How does a small helical binder cover exposed aromatic and aliphatic side chains while satisfying the polar groups beside them? This site on an acetyltransferase from a marine sediment metagenome poses that problem, with largely nonpolar strands bordered by loops and charges.

Target sequence: MRFKKWKRPKFKKVTGDLYKTKYNWFVTCPENLELGKNTDIGIFTYINARYGVKIGENVQIGSHCSIFSHNTINDIANKVEINRDAKIGSHSILLPGIIIDTRELIKAFSVVYVKDGKRTIKSGSVVY

Starting binder: NEDDKIALDALLETLKFRKIVLKVLSWKEQYKSFQEIVRQVEKVLEKVGSEESDKKFKAILNS

Folding the sequences together gives this model.
């Protein structure tokens, strides 16, 4: 039985340690980005993987998302994990230290962050 | 409040990235998104702005 195998996309240097794919999503430090099979990442999404980002199998990430293992504004840094089969709605922001659970759905226009040791999700009309 | 400060820092980091893409790649599709983030940052700055946050915001705009 023959099956088609998903392949990790190639990363083209844009500037410094910023790279893009032919699908026009972007990653800083792609060497620290783990991608599971059959991941689907939308246009203009940015992944800062400087401190590690792990994306499990079959994860869908919408367009215009921001996934930060490092926030350079406040220098908070921590690995981000998105477990298999999760779906991240377009225009969402995941801040350092976030873990998204298996099959979890994050609504579009969400900001997900850690506050007082607990994951907090602020969803709604946060426009970009 | 603290949630607004966290949102401000998230928006500023997003804006910083969008500025790089606009500057290096000149993509019109990102310009509208960039302007909208600027507007949201201005609203949040009215609520929780500081001299430091204002400086960071202006540095991004002038980059």
């Amino acid at each position: 039985m023959r099956f088609k195998k998903w392949k990790r996309p190639k990363f083209k240097k844009v500037t410094g340690d910023l790279y893009k794919t032919k699908y026009n999503w972007f990653v800083t430090c792609p060497e620290n980005l783990e991608l599971g099979k059959n991941t689907d990442i939308g246009i203009f999404t940015y992944i800062n993987a400087r401190y590690g980002v792990k994306i499990g199998e079959n994860v869908q990430i919408g367009s215009h998302c921001s996934i930060f293992s490092h926030n350079t504004i406040n220098d908070i840094a921590n690995k981000v994990e998105i477990n298999r089969d999760a779906k991240i709605g377009s225009h969402s922001i995941l801040l350092p230290g976030i873990i998204i659970d298996t099959r979890e759905l994050i609504k579009a226009f969400s900001v997900v962050y850690v506050k007082d040791g607990k994951r907090t999700i602020k969803s709604g009309s946060v426009v970009y | 409040n603290e949630d607004d400060k966290i949102a401000l820092d998230a928006l500023l980091e997003t804006l910083k990235f969008r500025k790089i893409v606009l500057k290096v790649l000149s993509w019109k599709e990102q310009y509208k998104s960039f302007q909208e983030i600027v507007r949201q940052v201005e609203k949040v700055l009215e609520k929780v702005g500081s001299e430091e946050s204002d400086k960071k915001f202006k540095a991004i705009l002038n980059s």

All structures and binding outcomes here are computed predictions, and none is measured. Each trial edits the incumbent, the best design so far, and its edits carry forward only if it replaces that design. Target residues are marked as such; all others are the binder's.

## Trial 1: I6L/S33A/R39F

I6 rests on target Y113, S33 grazes target H64 and Y128, and R39 has no steady partner. With I6L/S33A/R39F, would the binder hold on more firmly?

Result: No, much less firmly, by prediction. L6 still meets target Y113 and F39 finds no partner, while D9 loses a backbone hydrogen bond to target N71. These shifts hardly explain so large a drop.

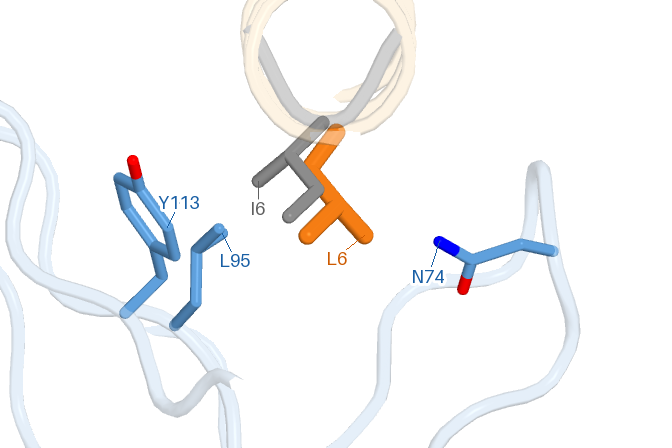
I6L near target L95 and Y113, with the old side chain gray, the new orange and target residues blue. Dashes in these pictures mark polar contacts in a single prediction; the text follows the consensus of the predictions, so the two can differ.

## Trial 2: I6L/E13D/W27F

I6 touches target Y113, E13 hydrogen-bonds to target T72, and W27 covers target N24, F26 and F44. Could I6L/E13D/W27F cost the binder some grip?

Result: Yes, the predicted grip loosens greatly. No reliable placement emerges. The shorter aspartate may fall short of the loop, but its effect is not isolated.

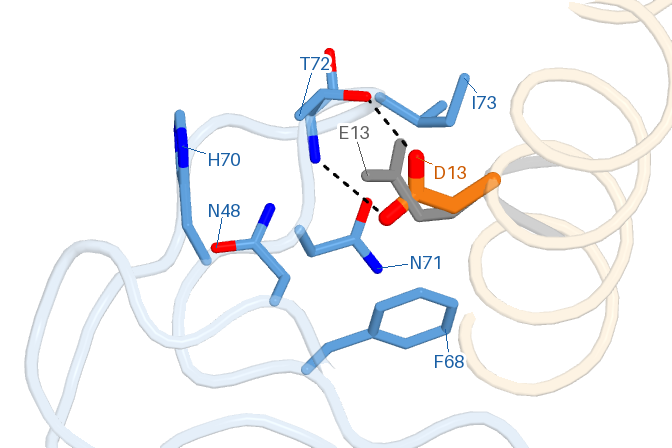
E13D beside target F68, N71 and T72.

## Trial 3: D3E/D9I/A10V

D3 bonds to target Y113 and K115, D9 bonds to target N71 and N74, and A10 meets target I93 and L95. Would D3E/D9I/A10V bind weaker than the incumbent, or stronger?

Result: Weaker, the prediction says. E3 pairs with target K122 instead, V10 keeps alanine's partners, and I9 gives up the hydrogen bonds, a plausible cost.

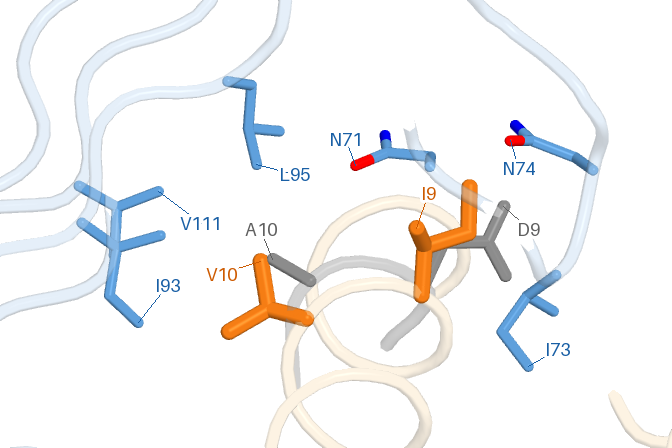
D9I/A10V among target N71, N74, I93 and L95.

## Trial 4: D3S/K16L/F17G

D3 pairs with target K115, K16 hydrogen-bonds to target T72, and F17 lies against target L18, F26 and Y46. Is D3S/K16L/F17G favourable or unfavourable for binding?

Result: Strongly unfavourable, as modelled. The binder's position becomes uncertain. Glycine removes an aromatic ring and tends to destabilize helices, which may compound the polar losses.

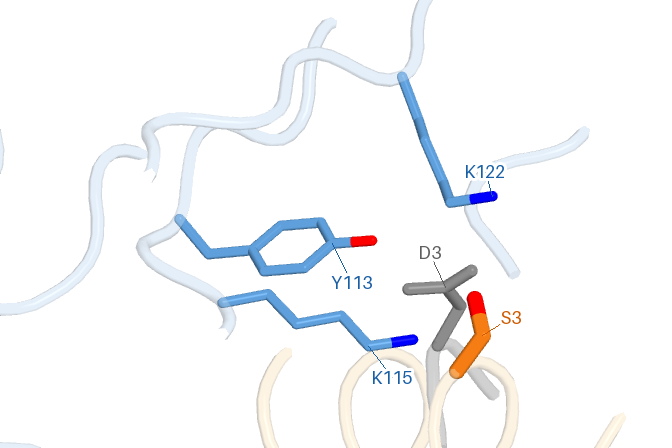
D3S near target Y113, K115 and K122.

## Trial 5: L11M/V21D/E29R

L11, V21 and E29 touch target V126, F26 and F44, respectively. Would L11M/V21D/E29R give a firmer hold?

Result: No, the computed hold is far weaker. M11 shifts to target V127, while D21 and R29 keep the same aromatic neighbours. Pressing a carboxylate against target F26 probably costs hydration without repaying it.

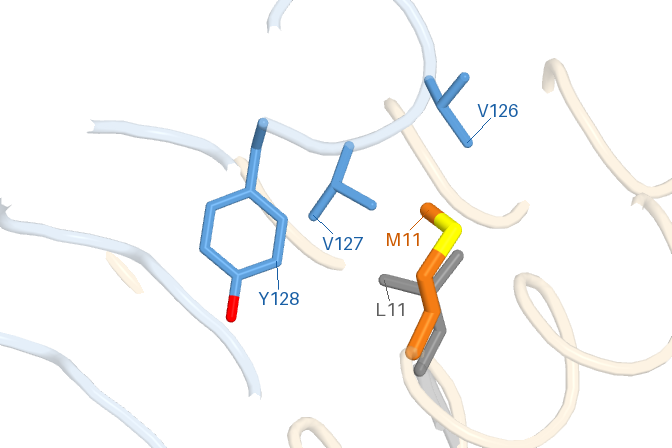
L11M beside target V126, V127 and Y128.

## Trial 6: I6F/V24L

I6 leans on target Y113, and V24 brushes target V14 and T15. Could I6F/V24L loosen the grip?

Result: Yes, the predicted loss is large. There is no trustworthy arrangement to inspect, so crowding by the larger side chains remains a guess.

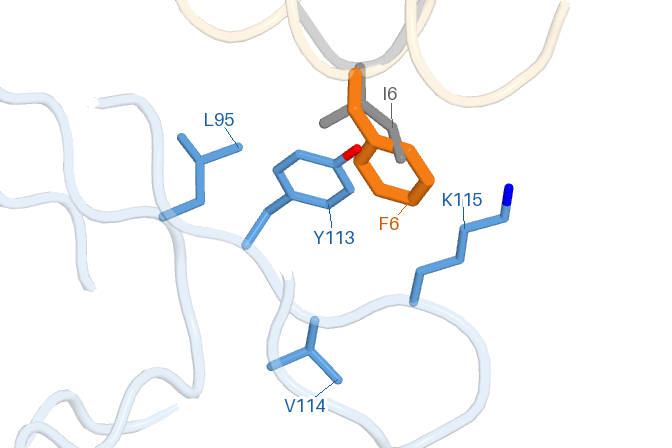
I6F near target L95, Y113 and K115.

## Trial 7: L12F/Q40A/K56F

L12 touches target I73, K56 hydrogen-bonds to that residue's backbone, and Q40 meets target V127. Would L12F/Q40A/K56F bind weaker or stronger?

Result: Much weaker, by prediction. The complex cannot be modelled with confidence. Extra bulk and a lost hydrogen-bond donor around target I73 may contribute.

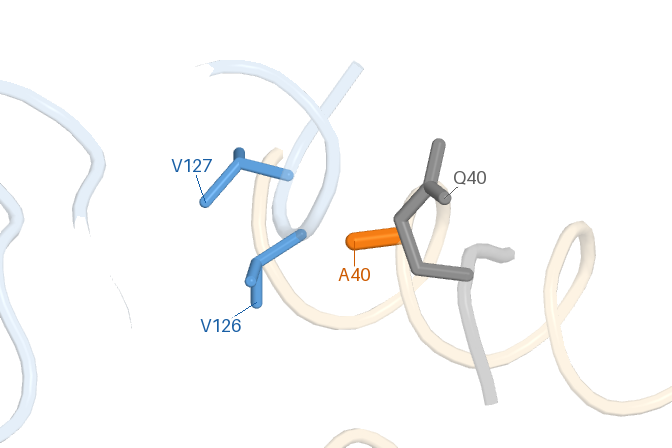
Q40A beside target V126 and V127.

## Trial 8: D3L

Early in helix 1, D3 hydrogen-bonds to target Y113 and forms a salt bridge with target K115. Is D3L favourable or unfavourable?

Result: Unfavourable, as computed. Leucine touches target Y113 but can make neither bond. E2 takes up the salt bridge, apparently without making good the loss.

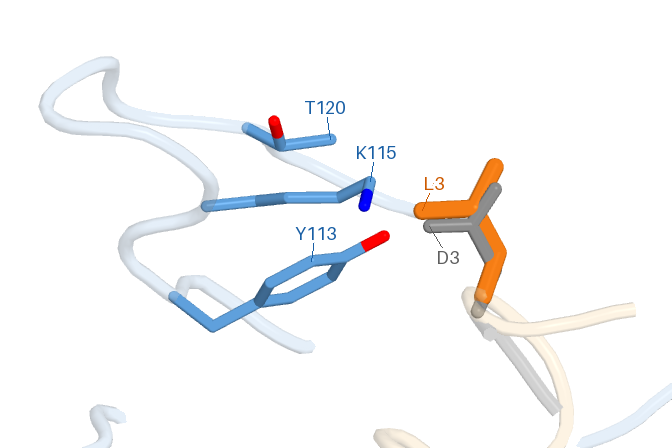
D3L near target Y113, K115 and T120.

## Trial 9: A7I

A7, in helix 1, has no lasting contact with the target. With A7I, would the binder hold on more firmly?

Result: Yes, a firmer hold is predicted, and this becomes the incumbent. I7 reaches target K122, and D3 settles against target Y113 and K122. The larger side chain probably fills space beside the lysine's hydrocarbon stem.

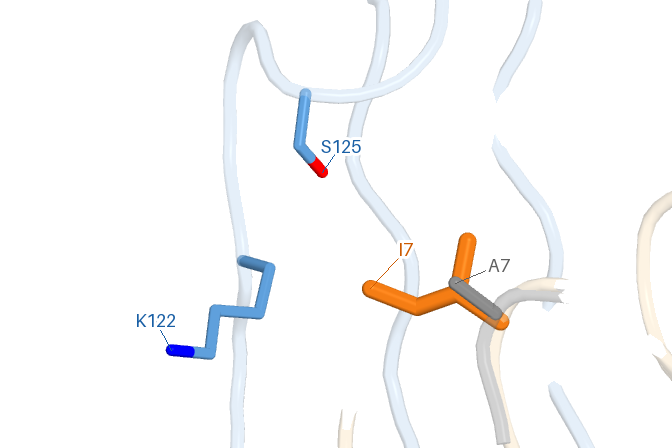
A7I beside target K122 and S125.

## Trial 10: L25V/K56F

Loop residue L25 rests on target F26, while K56 in helix 3 bonds to the backbone of target I73. Could L25V/K56F cost some grip?

Result: Yes, the modelled grip loosens sharply. Neither replacement keeps a steady contact. Valine seems too short, and phenylalanine's side chain cannot donate the hydrogen bond.

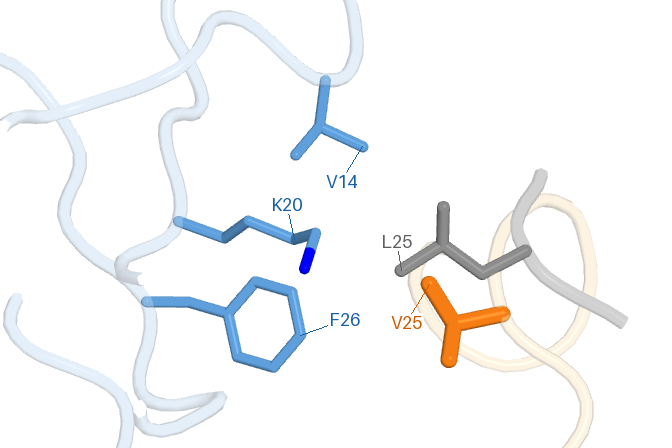
L25V near target V14, K20 and F26.

## Trial 11: R18I/Q40E

R18 skims target F44 and H64, and Q40 lies against target V127. Would R18I/Q40E bind weaker than the incumbent, or stronger?

Result: Weaker is the prediction. I18 has no steady partner, and E40 only grazes target S125 and V127. A charge may suit that valine less than a neutral amide does.

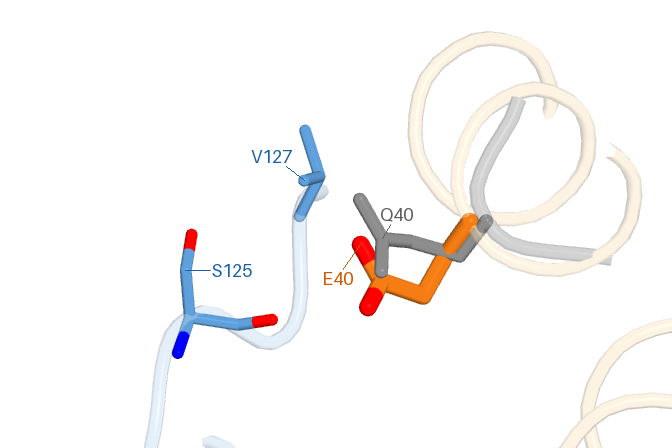
Q40E beside target S125 and V127.

## Trial 12: E13Q

E13 touches target F68, N71 and T72, hydrogen-bonding to the threonine and to the backbone of target I73. Is E13Q favourable or unfavourable?

Result: Unfavourable for predicted binding. Glutamine keeps the bonds to target T72 but loses the one to target I73. This loop probably prefers a carboxylate, whose oxygens both accept hydrogen bonds.

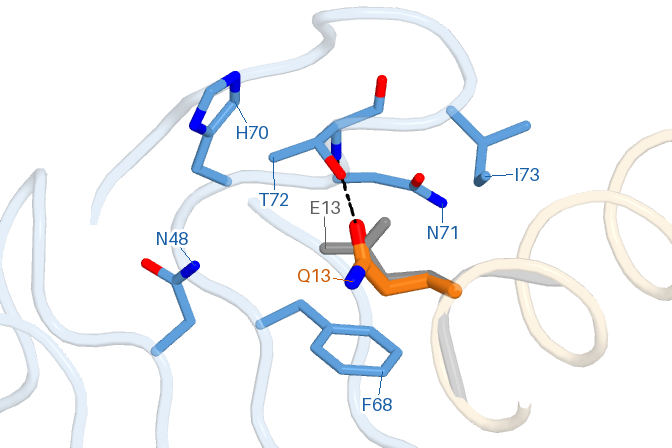
E13Q among target F68, T72 and I73.

## Trial 13: T14V/I20R/Q30V

In the incumbent, T14 hydrogen-bonds to target S66, I20 brushes target T15 and L18, and Q30 meets target F44. Would T14V/I20R/Q30V hold more firmly?

Result: Yes, by prediction, and all three edits carry forward. V14 nestles against target F68 and I93, R20 forms a salt bridge with target D17, and V30 stays on target F44. Nonpolar packing and charge pairing may both help; their shares are unknown.

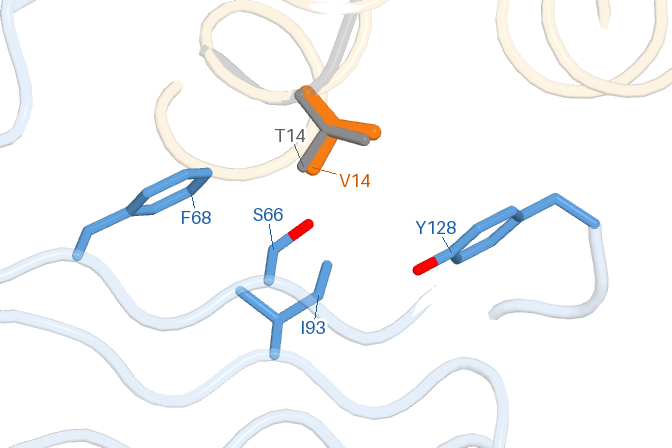
T14V among target S66, F68 and I93.

## Trial 14: L25M/S33G

L25 sits on target F26, and S33 in helix 2 just reaches target H64. Could L25M/S33G loosen the grip?

Result: No, the computed grip tightens, making this the incumbent. M25 retains target F26, and G33 has no steady contact. E29 gains a hydrogen bond to target H64, and R20 one to the backbone of target T15. Together the edits may let neighbours settle better.

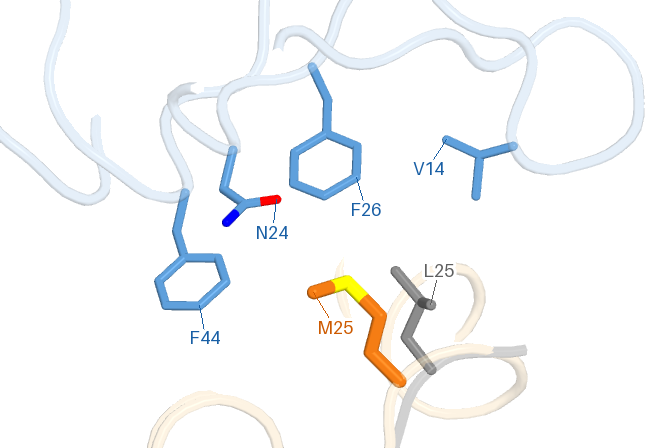
L25M near target V14, F26 and F44.

## Trial 15: V24I

At the end of helix 1, V24 now rests on target V14. Would V24I bind weaker or stronger?

Result: Probably neither; predicted binding is roughly equal, so the incumbent stays. I24 adds contact with target T15, but E29 loses its bond to target H64, perhaps cancelling the gain.

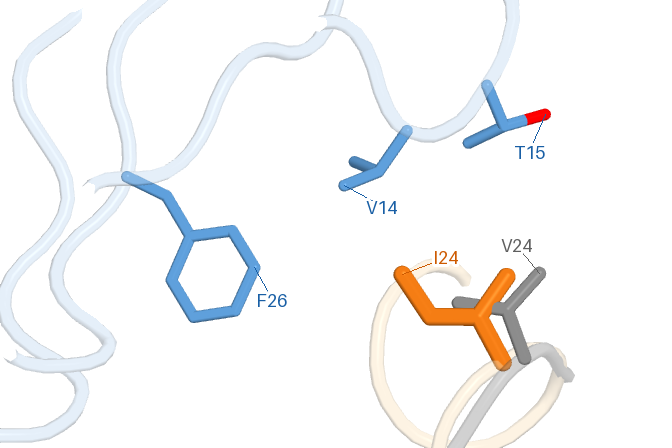
V24I beside target V14, T15 and F26.

## Trial 16: D9P/V14D/F17D

D9 bonds to target N71 and N74, V14 meets target F68 and I93, and F17 covers target L18, F26 and Y46. Is D9P/V14D/F17D favourable or unfavourable?

Result: Unfavourable, as modelled. P9 loses target N74, and the binder's D17 keeps only target Y46. D14 bonds to target S66 but brings charge against nonpolar residues, a likely penalty. Proline may also strain the helix.

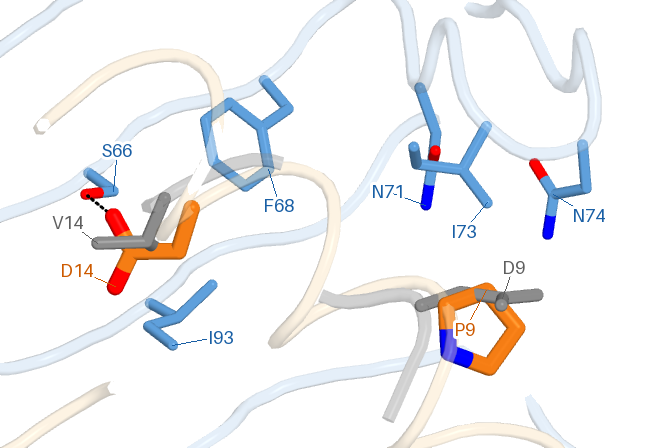
D9P/V14D among target S66, F68, N74 and I93.

## Trial 17: I7M/A10W/V24W

I7 now only grazes target V111, K122 and V126, A10 meets target I93 and L95, and V24 touches target V14. Would I7M/A10W/V24W give a firmer hold?

Result: No, a weaker one is predicted. Yet M7 reaches target V126, W10 adds target V111 and V126, and W24 adds target K20. The bulk may displace the start of helix 1, where E2 and D3 lose packing.

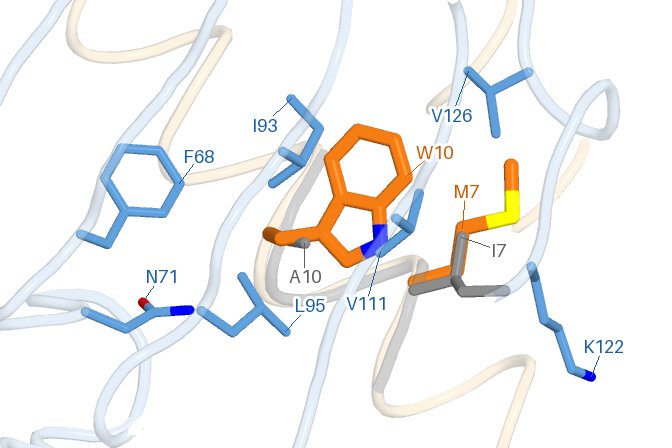
I7M/A10W near target I93, L95, V111 and V126.

## Trial 18: E13R/K16R

E13 hydrogen-bonds to target T72 and I73, and K16 also bonds to target T72. Could E13R/K16R cost the binder some grip?

Result: Yes, the predicted grip loosens. R13 keeps only target F68, R16 has no steady partner, and D9 loses its hydrogen bonds. Arginine, a donor, presumably cannot replace glutamate as an acceptor.

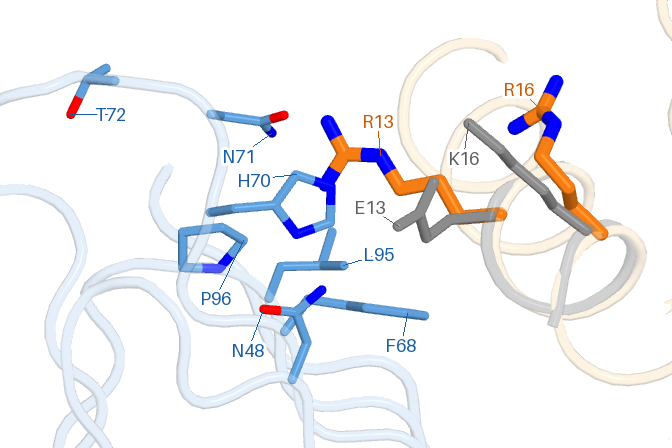
E13R/K16R near target F68, N71 and T72.

## Trial 19: D3L/D9L/V14T

D3 pairs with target K115 and K122, D9 bonds to target N71 and N74, and V14 lies on target F68 and I93. Would D3L/D9L/V14T bind weaker or stronger?

Result: Far weaker, as computed. No dependable binding geometry emerges. D3L is unfavourable alone in an earlier incumbent, and the other edits may add to that cost.

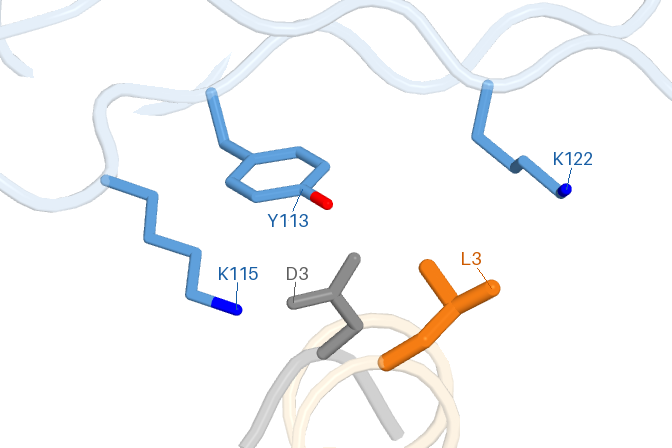
D3L beside target Y113, K115 and K122.

## What the target wants

The best design carries A7I/T14V/I20R/L25M/Q30V/S33G. It is predicted to bind far better than the start, with a confidently modelled interface.

Final binder: NEDDKIILDALLEVLKFRKRVLKVMSWKEVYKGFQEIVRQVEKVLEKVGSEESDKKFKAILNS

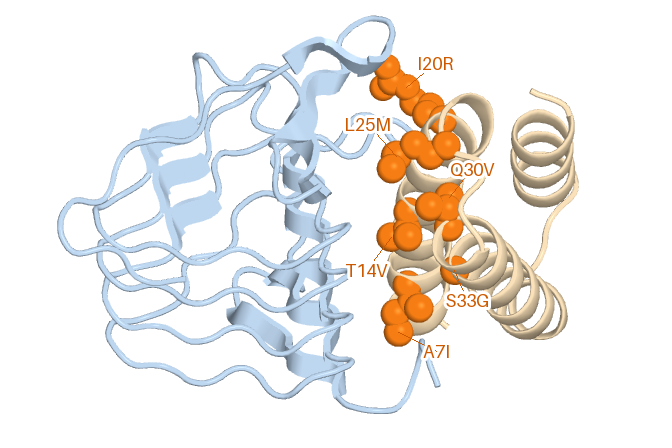
The final complex, with the target pale blue, the binder pale orange and side chains changed from the start as orange spheres.

Helix 1 carries most of the interface. The predictions most clearly favour aspartate at 3, facing target Y113, K115 and K122, glutamate at 13, bonding to target T72 and I73, and isoleucine over alanine at 7. Combined edits also suggest keeping D9, K16 and K56 to hydrogen-bond with the target loop from N71 to N74.

Over the strands, the predictions favour nonpolar side chains that fit: small A10, valine at 14, aromatic F17, and V21, M25, W27 and V30 around target F26 and F44. At the edge, R20 complements target D17. These preferences, like G33, rest on grouped edits and are less certain.

The predictions argue against removing the polar anchors, putting acids at 14, 17 or 21, and adding bulk merely to touch more of the target.